The target was a NadR/Ttd14 AAA domain-containing protein from an unclassified member of the Bacteroidota.

Target sequence: MFRIAIIGPESSGKSTLARFIEKEFDGYLVDEYAREYLLNFENPSKYSMEDLIEIAKVQFDKSTSIDSNKKICICDTEMLTMKIWAEDKFKYCPKKIETLFQNQKFDLYILCKPDIKWEFDILREDEDRRDYIFDIYKKYCNVFDFNYIEIKGDRKSRNNIIKKYLSN

Starting minibinder: QLTEEEMAEIVEAILRKEFGDDKVDLVLKLLNGDDDDDGDDPVAVASKEEKKLVREFIFRRNLLASAIVEYLKNQ

A model of the two together, with the target as the first chain:
């Protein structure tokens, strides 16, 4: 099974691209568990490191216990995302998440660049932070020698690029 | 108890003793450095040996921080 990871900052179009690949290539989609987990919170911004560890464990299990004949899986986020999240929020990554990160394996990482046009009007004060987070993803992809591509542009352009790339 | 800043200082001091100041300075330049005059990200053009050093540093830094947090929780 060819394993694809979708990574990038919040509101960078990860879920939309993941669903496109699922549909276009008849892939197995592993959705981001964190959204489901945090919906149970009265205040989703008040979580602990223990919550991140639980999210990471469930996400990792979902991505590694696939029972399917499909040739491609698409994981909407994974352990690099959890590592960056822990380091950004709590200033370190705990051993439990580091171990999962060291054990994960993907054939391709797709790094989504924040869509500047439609997010610029609504989240202007957060623009620099999403660019900062994107640069952290890119630095780690280079540090760990991941096979990765950057994807940018509008939805139609992104879909066309990915369709060409994965059809080879 | 320990602030995030105090923990970072303790962890960096330990890393400097373990790796040596020259290696720590190199790693921090690679991780925090801006593109050079030619527009290249320092990490993207780093050697295999330099990338390996950066990976070892990041893993050790996080392991030390985890150990400190776990120790303090048990006090």
């Amino acid at each position: 099974m060819f394993r694809i990871a979708i990574i990038g900052p919040e509101s960078s179009g990860k879920s939309t691209l993941a669903r496109f690949i699922e549909k276009e290539f008849d892939g197995y989609l592993v959705d981001e568990y964190a959204r489901e987990y945090l919906l149970n919170f009265e205040n989703p911004s008040k979580y602990s490191m223990e919550d991140l560890i639980e999210i990471a464990k469930v996400q990792f299990d979902k991505s590694t216990s696939i029972d399917s004949n499909k040739k491609i899986c698409i994981c909407d986020t994974e352990m690099l995302t959890m590592k960056i999240w822990a380091e950004d929020k709590f200033k370190y990554c705990p051993k439990k998440i580091e171990t999962l990160f060291q054990n994960q394996k993907f054939d391709l990482y797709i790094l989504c660049k924040p869509d500047i046009k439609w997010e610029f009007d609504i989240l202007r004060e957060d623009e620099d932070r999403r660019d900062y987070i994107f640069d952290i993803y890119k630095k780690y992809c280079n540090v760990f020698d991941f096979n990765y591509i950057e994807i940018k542009g509008d939805r139609k352009s992104r879909n066309n690029i990915i369709k060409k790339y994965l059809s080879n | 108890q320990l602030t995030e800043e105090e923990m970072a200082e303790i962890v960096e001091a330990i890393l400097r003793k373990e790796f040596g100041d020259d290696k720590v300075d190199l790693v921090l330049k690679l991780l925090n450095g801006d593109d050079d005059d030619d527009g290249d990200d320092p990490v993207a053009v780093a050697s295999k040996e330099e990338k390996k050093l950066v990976r070892e540093f990041i893993f050790r830094r996080n392991l030390l921080a985890s150990a400190i947090v776990e120790y303090l929780k048990n006090q």

Nothing here was measured at the bench: all structures and effects on binding are computed predictions.

We began with A44S, in a binder loop where alanine rested against the target's N142. This substitution was expected to make little difference. Serine lay against the same asparagine, its hydroxyl apparently adding nothing useful, and the starting design remained the running best.

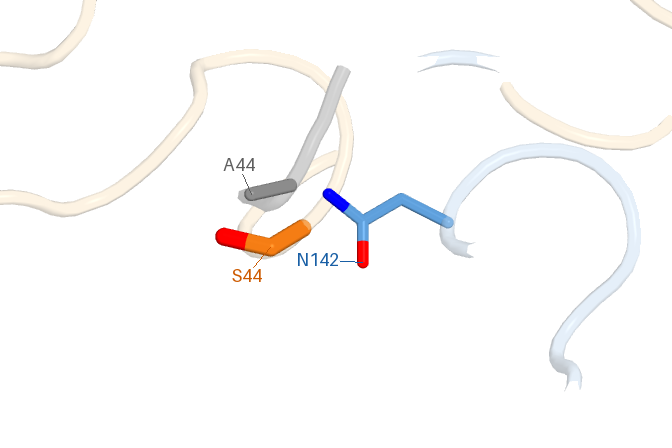
A44S beside the target's N142, with the old side chain in gray, the new one in orange and the target in blue. Throughout, dashed lines are the polar contacts of just the one model drawn; the text counts only contacts that most of the models share.

Next came R55T, in the binder's third helix. The arginine lay across the target's V143 and F144, hydrogen-bonded to the backbone of V143 and formed a salt bridge with D145. Threonine was expected to hurt badly, and no reliable bound arrangement emerged. A short, branched side chain probably could not replace arginine's long reach and polar tip.

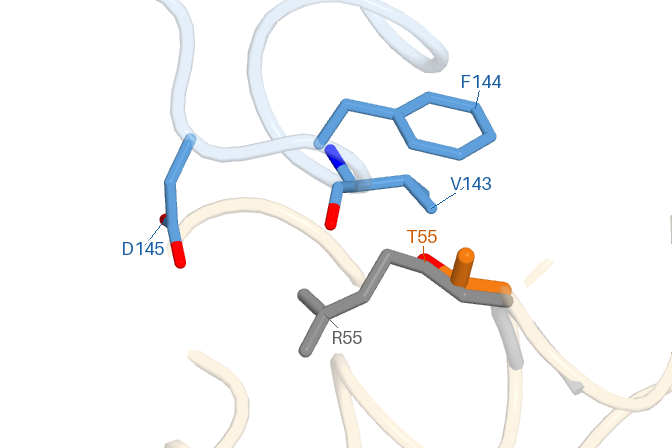
R55T, overlaid on the earlier pose, with the target's V143, F144 and D145.

Near the end of that helix, K73D reversed the charge of a lysine paired with the target's E50. Predicted binding hardly moved. The aspartate found no lasting partner, and the binder's F59 lost touch with the target's F144. Evidently the salt bridge counted for little, as exposed ones often do. We kept the lysine.

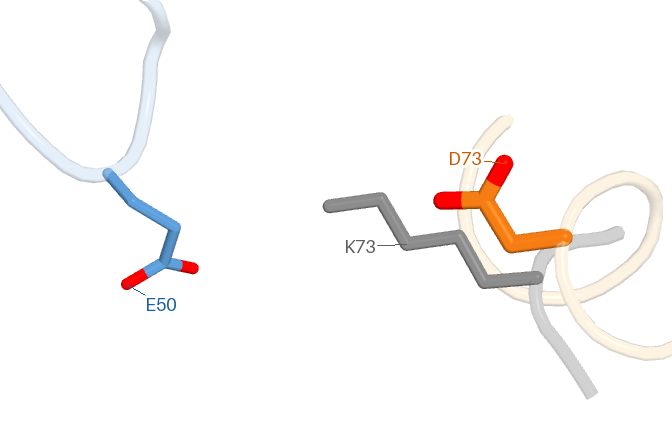
K73D and the target's E50.

S66P, also in the third helix, replaced a serine that sat against the target's Y92 and hydrogen-bonded to the backbone of C93 and K95. The substitution was expected to hurt severely. Proline still touched Y92, but the hydrogen bonds vanished. Nearby, the binder's N62 lost its bond to C93, V69 left Y92, and K73 parted from E50. Proline cannot donate a hydrogen bond and tends to bend helices, which could explain why the damage spread.

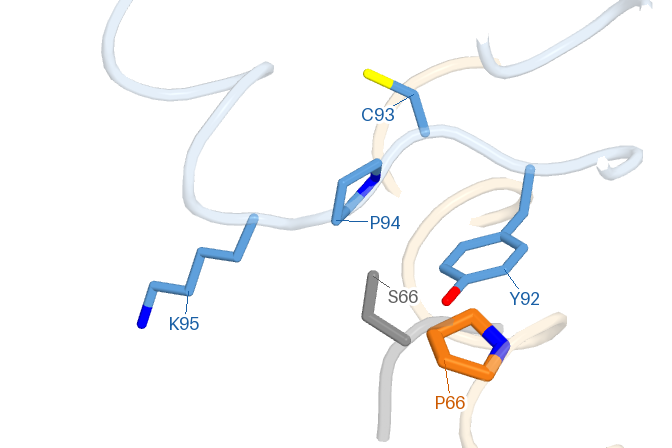
S66P with the target's Y92, C93, P94 and K95.

What about K51E? This third-helix lysine formed a salt bridge with the target's D145 and a hydrogen bond to the backbone of N142. Glutamate was expected to hurt a great deal, and the candidate could not be placed with confidence. A carboxylate would likely repel D145, and it has no hydrogen to offer a backbone carbonyl.

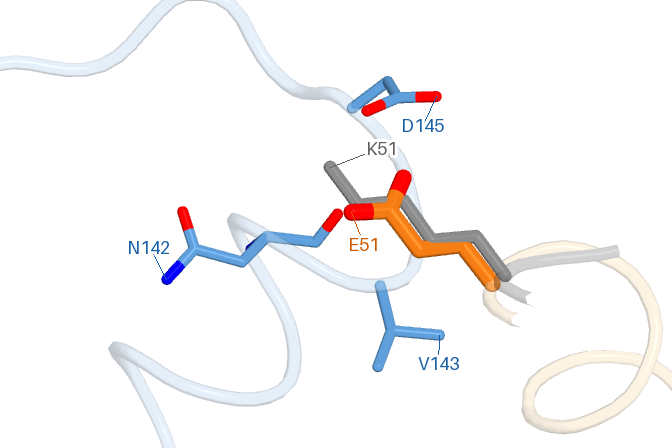
K51E, superimposed on the earlier pose, with the target's N142, V143 and D145.

One turn along, V54Y changed a valine nestled against the target's V143. Here the prediction was that it would hurt heavily. With no trustworthy pose to inspect, we could only infer that tyrosine was too large for a spot that suited a compact hydrophobic group.

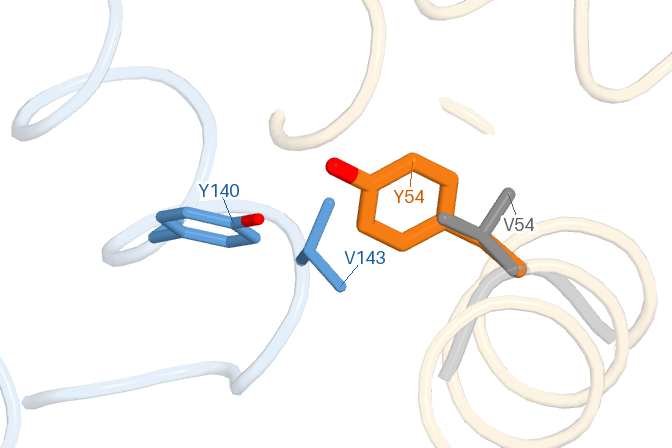
V54Y, laid over the earlier pose, with the target's Y140 and V143.

Back in the binder's loop, D41R replaced an aspartate that formed a salt bridge with the target's K139. It was expected to hurt. Arginine paired with the target's D135 instead, but also came close to the positive K138. The binder's L30 and G33 lost their backbone hydrogen bonds to K139, while L31 gained one. Repulsion from K138 may have offset the new pairing, although the contacts did not settle the cause.

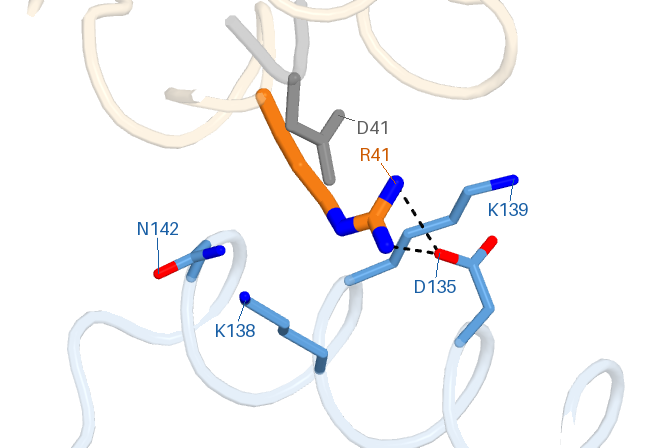
D41R among the target's D135, K138, K139 and N142.

With S66L we returned to the serine that touched the target's Y92 and bonded to the backbone of C93 and K95. Leucine was expected to hurt, though less than proline had. It kept the Y92 contact without the hydrogen bonds, and the binder's K73 again separated from E50. Since leucine is comfortable in helices, the likelier problem was a purely nonpolar group facing polar backbone.

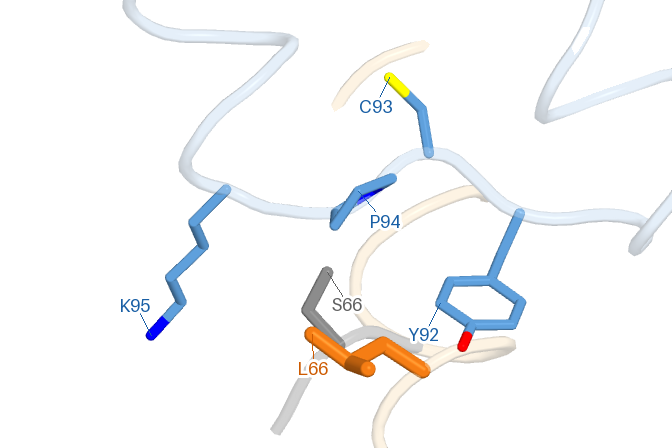
S66L alongside the target's Y92, C93, P94 and K95.

N62M lay a turn earlier. The asparagine hydrogen-bonded to the target's E87 and E98 and to the backbone of C93, while also pressing against C93 and E98. The model suggested that methionine would hurt. It preserved the packing but none of those bonds, and the binder's F59 slipped off F144. Filling the space was apparently insufficient where polar groups needed a partner. The starting design was still the running best.

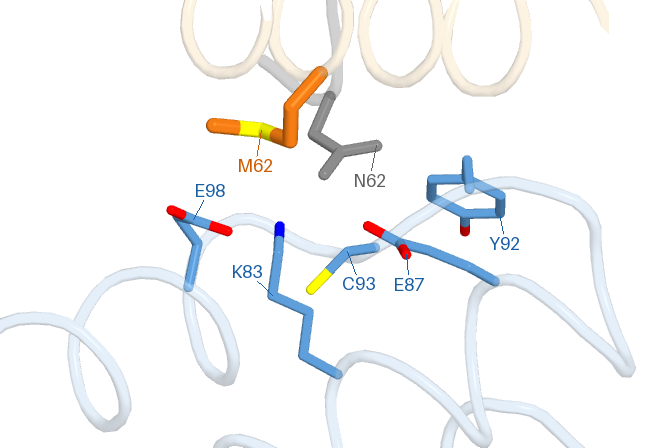
N62M with the target's K83, E87, Y92, C93 and E98.

D35E lengthened a binder loop residue that had no consistent contact with the target. This substitution was expected to help. Glutamate formed a salt bridge with the target's K138, and elsewhere the binder's L63 settled against K95. One extra methylene plausibly brought the same charge within reach of the lysine. The candidate became the running best.

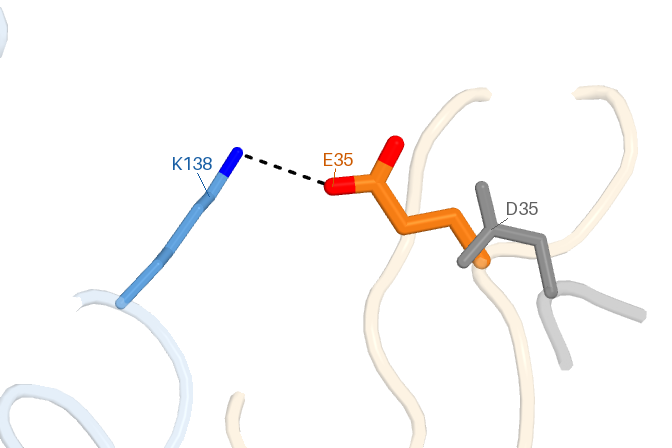
D35E and the target's K138.

On that background, I58Y replaced a third-helix isoleucine that leaned on the target's Y140. Tyrosine was expected to hurt substantially. It still touched Y140, but the binder's L63 lost K95, and S66 lost its bond to the backbone of C93. Perhaps the larger ring nudged the helix out of place, loosening contacts farther along.

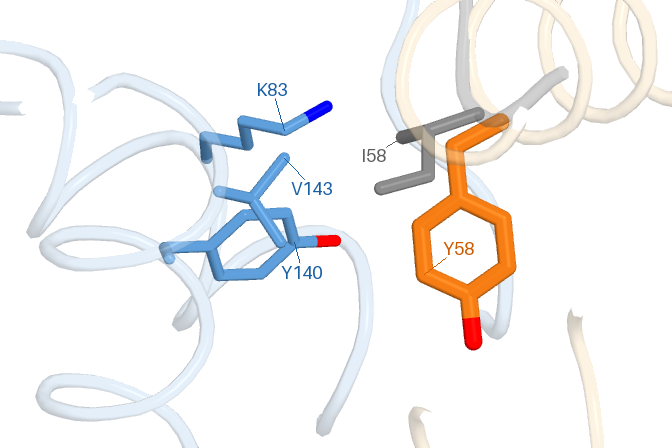
I58Y with the target's K83, Y140 and V143.

D41K revisited the loop aspartate, which in the running best both lay against the target's K139 and formed a salt bridge with it. The expected effect was roughly neutral. Lysine only grazed K139, and the binder's L30, G33 and V43 lost their contacts with that residue. In exchange, the binder's L31 touched K139, D40 paired with K138, and K51 bonded to the backbone of N142. The loop seemed able to compensate, so positive charge alone could not explain the arginine result, though the backgrounds also differed. We retained aspartate.

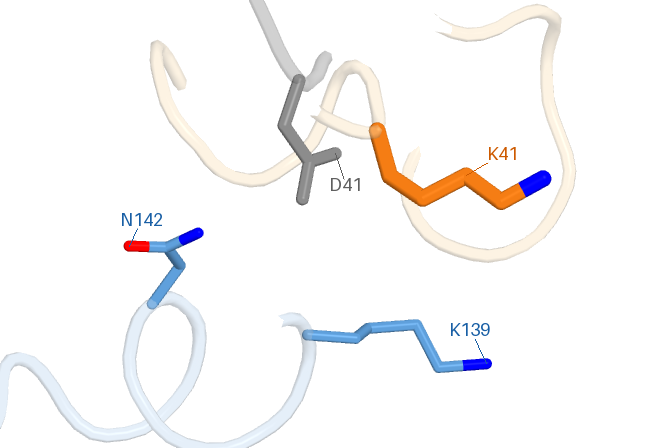
D41K near the target's K139 and N142.

Two residues on, V43M changed a loop valine that touched the target's K139 and V143. Methionine was expected to help. It kept those contacts and reached N142 as well, suggesting that a longer, flexible side chain fitted this surface more fully. Elsewhere, the binder's E4 met F90, M7 met K91, and K51 bonded to the backbone of N142. Meanwhile A44 left N142, F59 left Q102, and R55 gave up its salt bridge with D145. The new running best carried D35E and V43M.

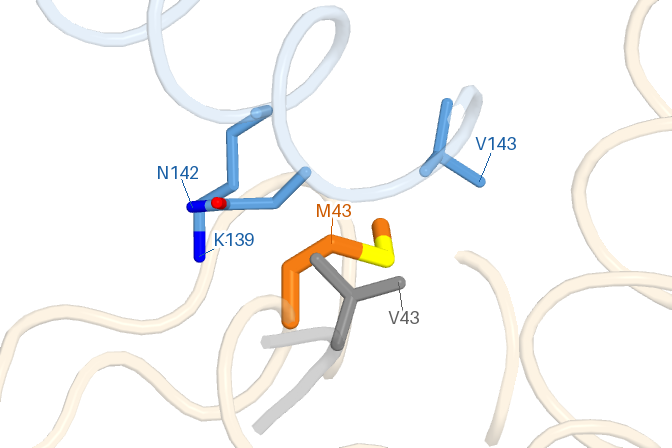
V43M against the target's K139, N142 and V143.

In the binder's second helix, L31I altered a leucine that just brushed the target's K139. It was expected neither to help nor to hurt appreciably. Isoleucine was equally peripheral, which probably explained the indifference. The binder's D41 and A44 picked up contacts with N142, and F59 with E98, but to no clear benefit, so leucine stayed.

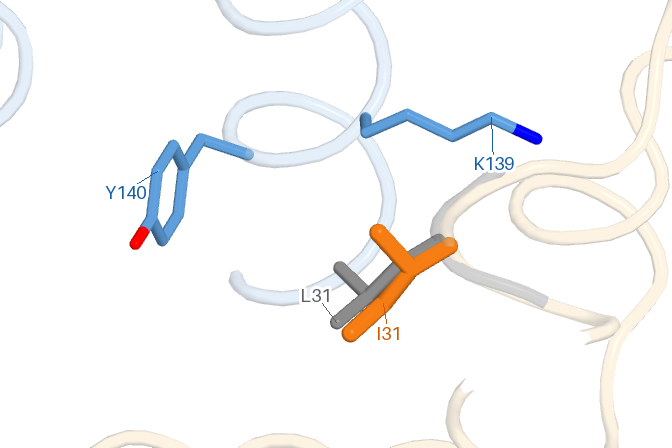
L31I beside the target's K139 and Y140.

M7R took us to the first helix, where methionine rested on the target's K91. Arginine was expected to hurt considerably, and the model found no convincing way to seat the candidate. Positive charge next to that lysine was one possible cause, and disturbed packing within the binder was another.

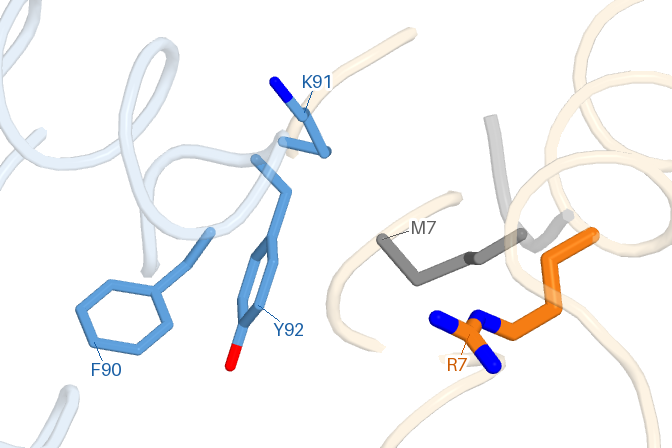
M7R with the target's F90, K91 and Y92.

Then came K51F. In the running best, this lysine paired with the target's D145, bonded to the backbone of N142 and touched V143. The ring was expected to hurt sharply, leaving no dependable pose. Phenylalanine and glutamate had fared alike despite their different chemistry, which pointed to what both lacked: a positively charged hydrogen-bond donor.

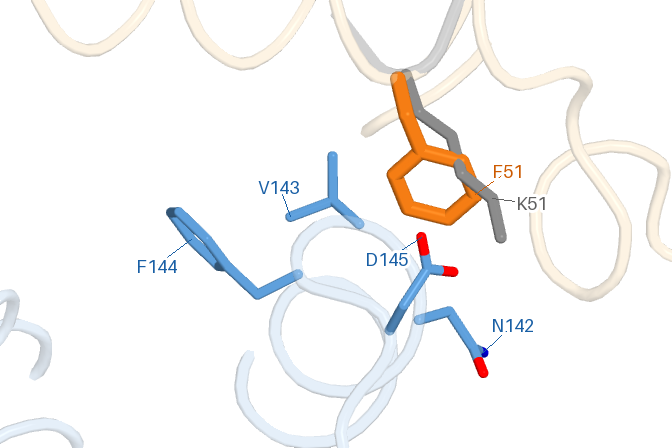
K51F, placed on the earlier pose, with the target's N142, V143, F144 and D145.

E4D shortened a first-helix glutamate lying against the target's F90 and K91. Expected binding stayed about level. Aspartate touched the same residues, so length seemed unimportant here, and the loss of a salt bridge between the binder's R61 and the target's E87 had no evident cost. The running best was unchanged.

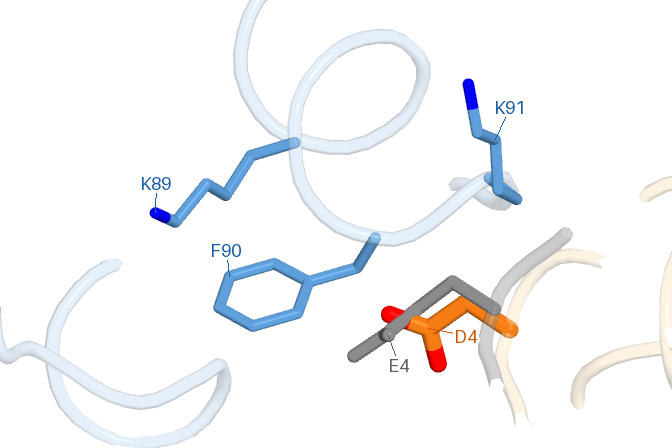
E4D with the target's K89, F90 and K91.

S66E replaced the third-helix serine, whose only contact in the running best was with the target's Y92. This was expected to help. Glutamate lay along Y92 and P94 and hydrogen-bonded to the backbone of K95. The binder's F59 regained E98, while E4 left F90, M7 left K91, and R61 lost its pairing with E87. Unlike proline or leucine, glutamate offered both a stem for packing and a polar tip for the backbone, which probably explained its advantage. We kept it.

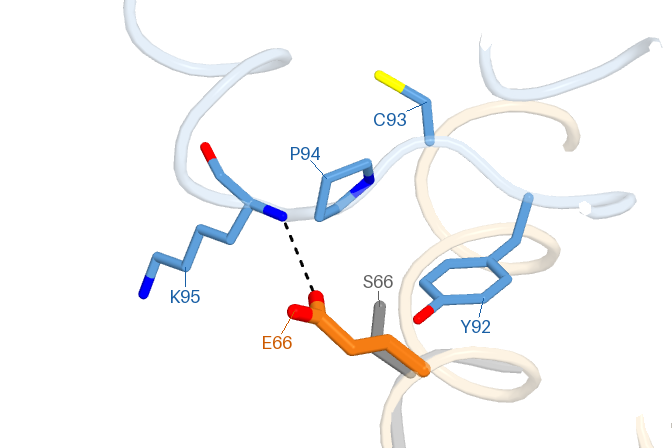
S66E against the target's Y92, C93, P94 and K95.

That candidate was the best overall. With D35E, V43M and S66E, it had a confidently modelled interface and was predicted to bind far better than the starting design.

Final sequence: QLTEEEMAEIVEAILRKEFGDDKVDLVLKLLNGDEDDDGDDPMAVASKEEKKLVREFIFRRNLLAEAIVEYLKNQ

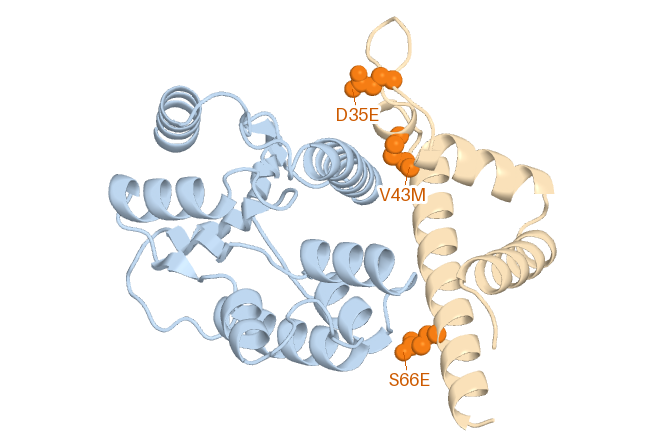
The final complex, with the target in pale blue, the binder in pale orange and the substituted side chains as orange spheres.

So what did this target want? The predictions favored a third helix spanning two patches. Against the target's Y140 to D145, they favored lysine at binder position 51, arginine at 55, and modestly sized hydrophobic residues at 54 and 58. Against the target's E87 and Y92 to K95, they favored hydrogen-bonding side chains, asparagine at 62 and glutamate at 66, with A65 and V69 resting on Y92. In the binder's loop, they preferred glutamate at 35 to reach the target's K138, and methionine at 43 to cover K139, N142 and V143.

Binder positions 4, 31, 44 and 73 tolerated the substitutions tried, and 41 accepted lysine. The predictions argued against tyrosine at 54 or 58, losing the long basic side chains at 51 or 55, nonpolar replacements at 62 or 66, especially proline at 66, and arginine at 7 or 41.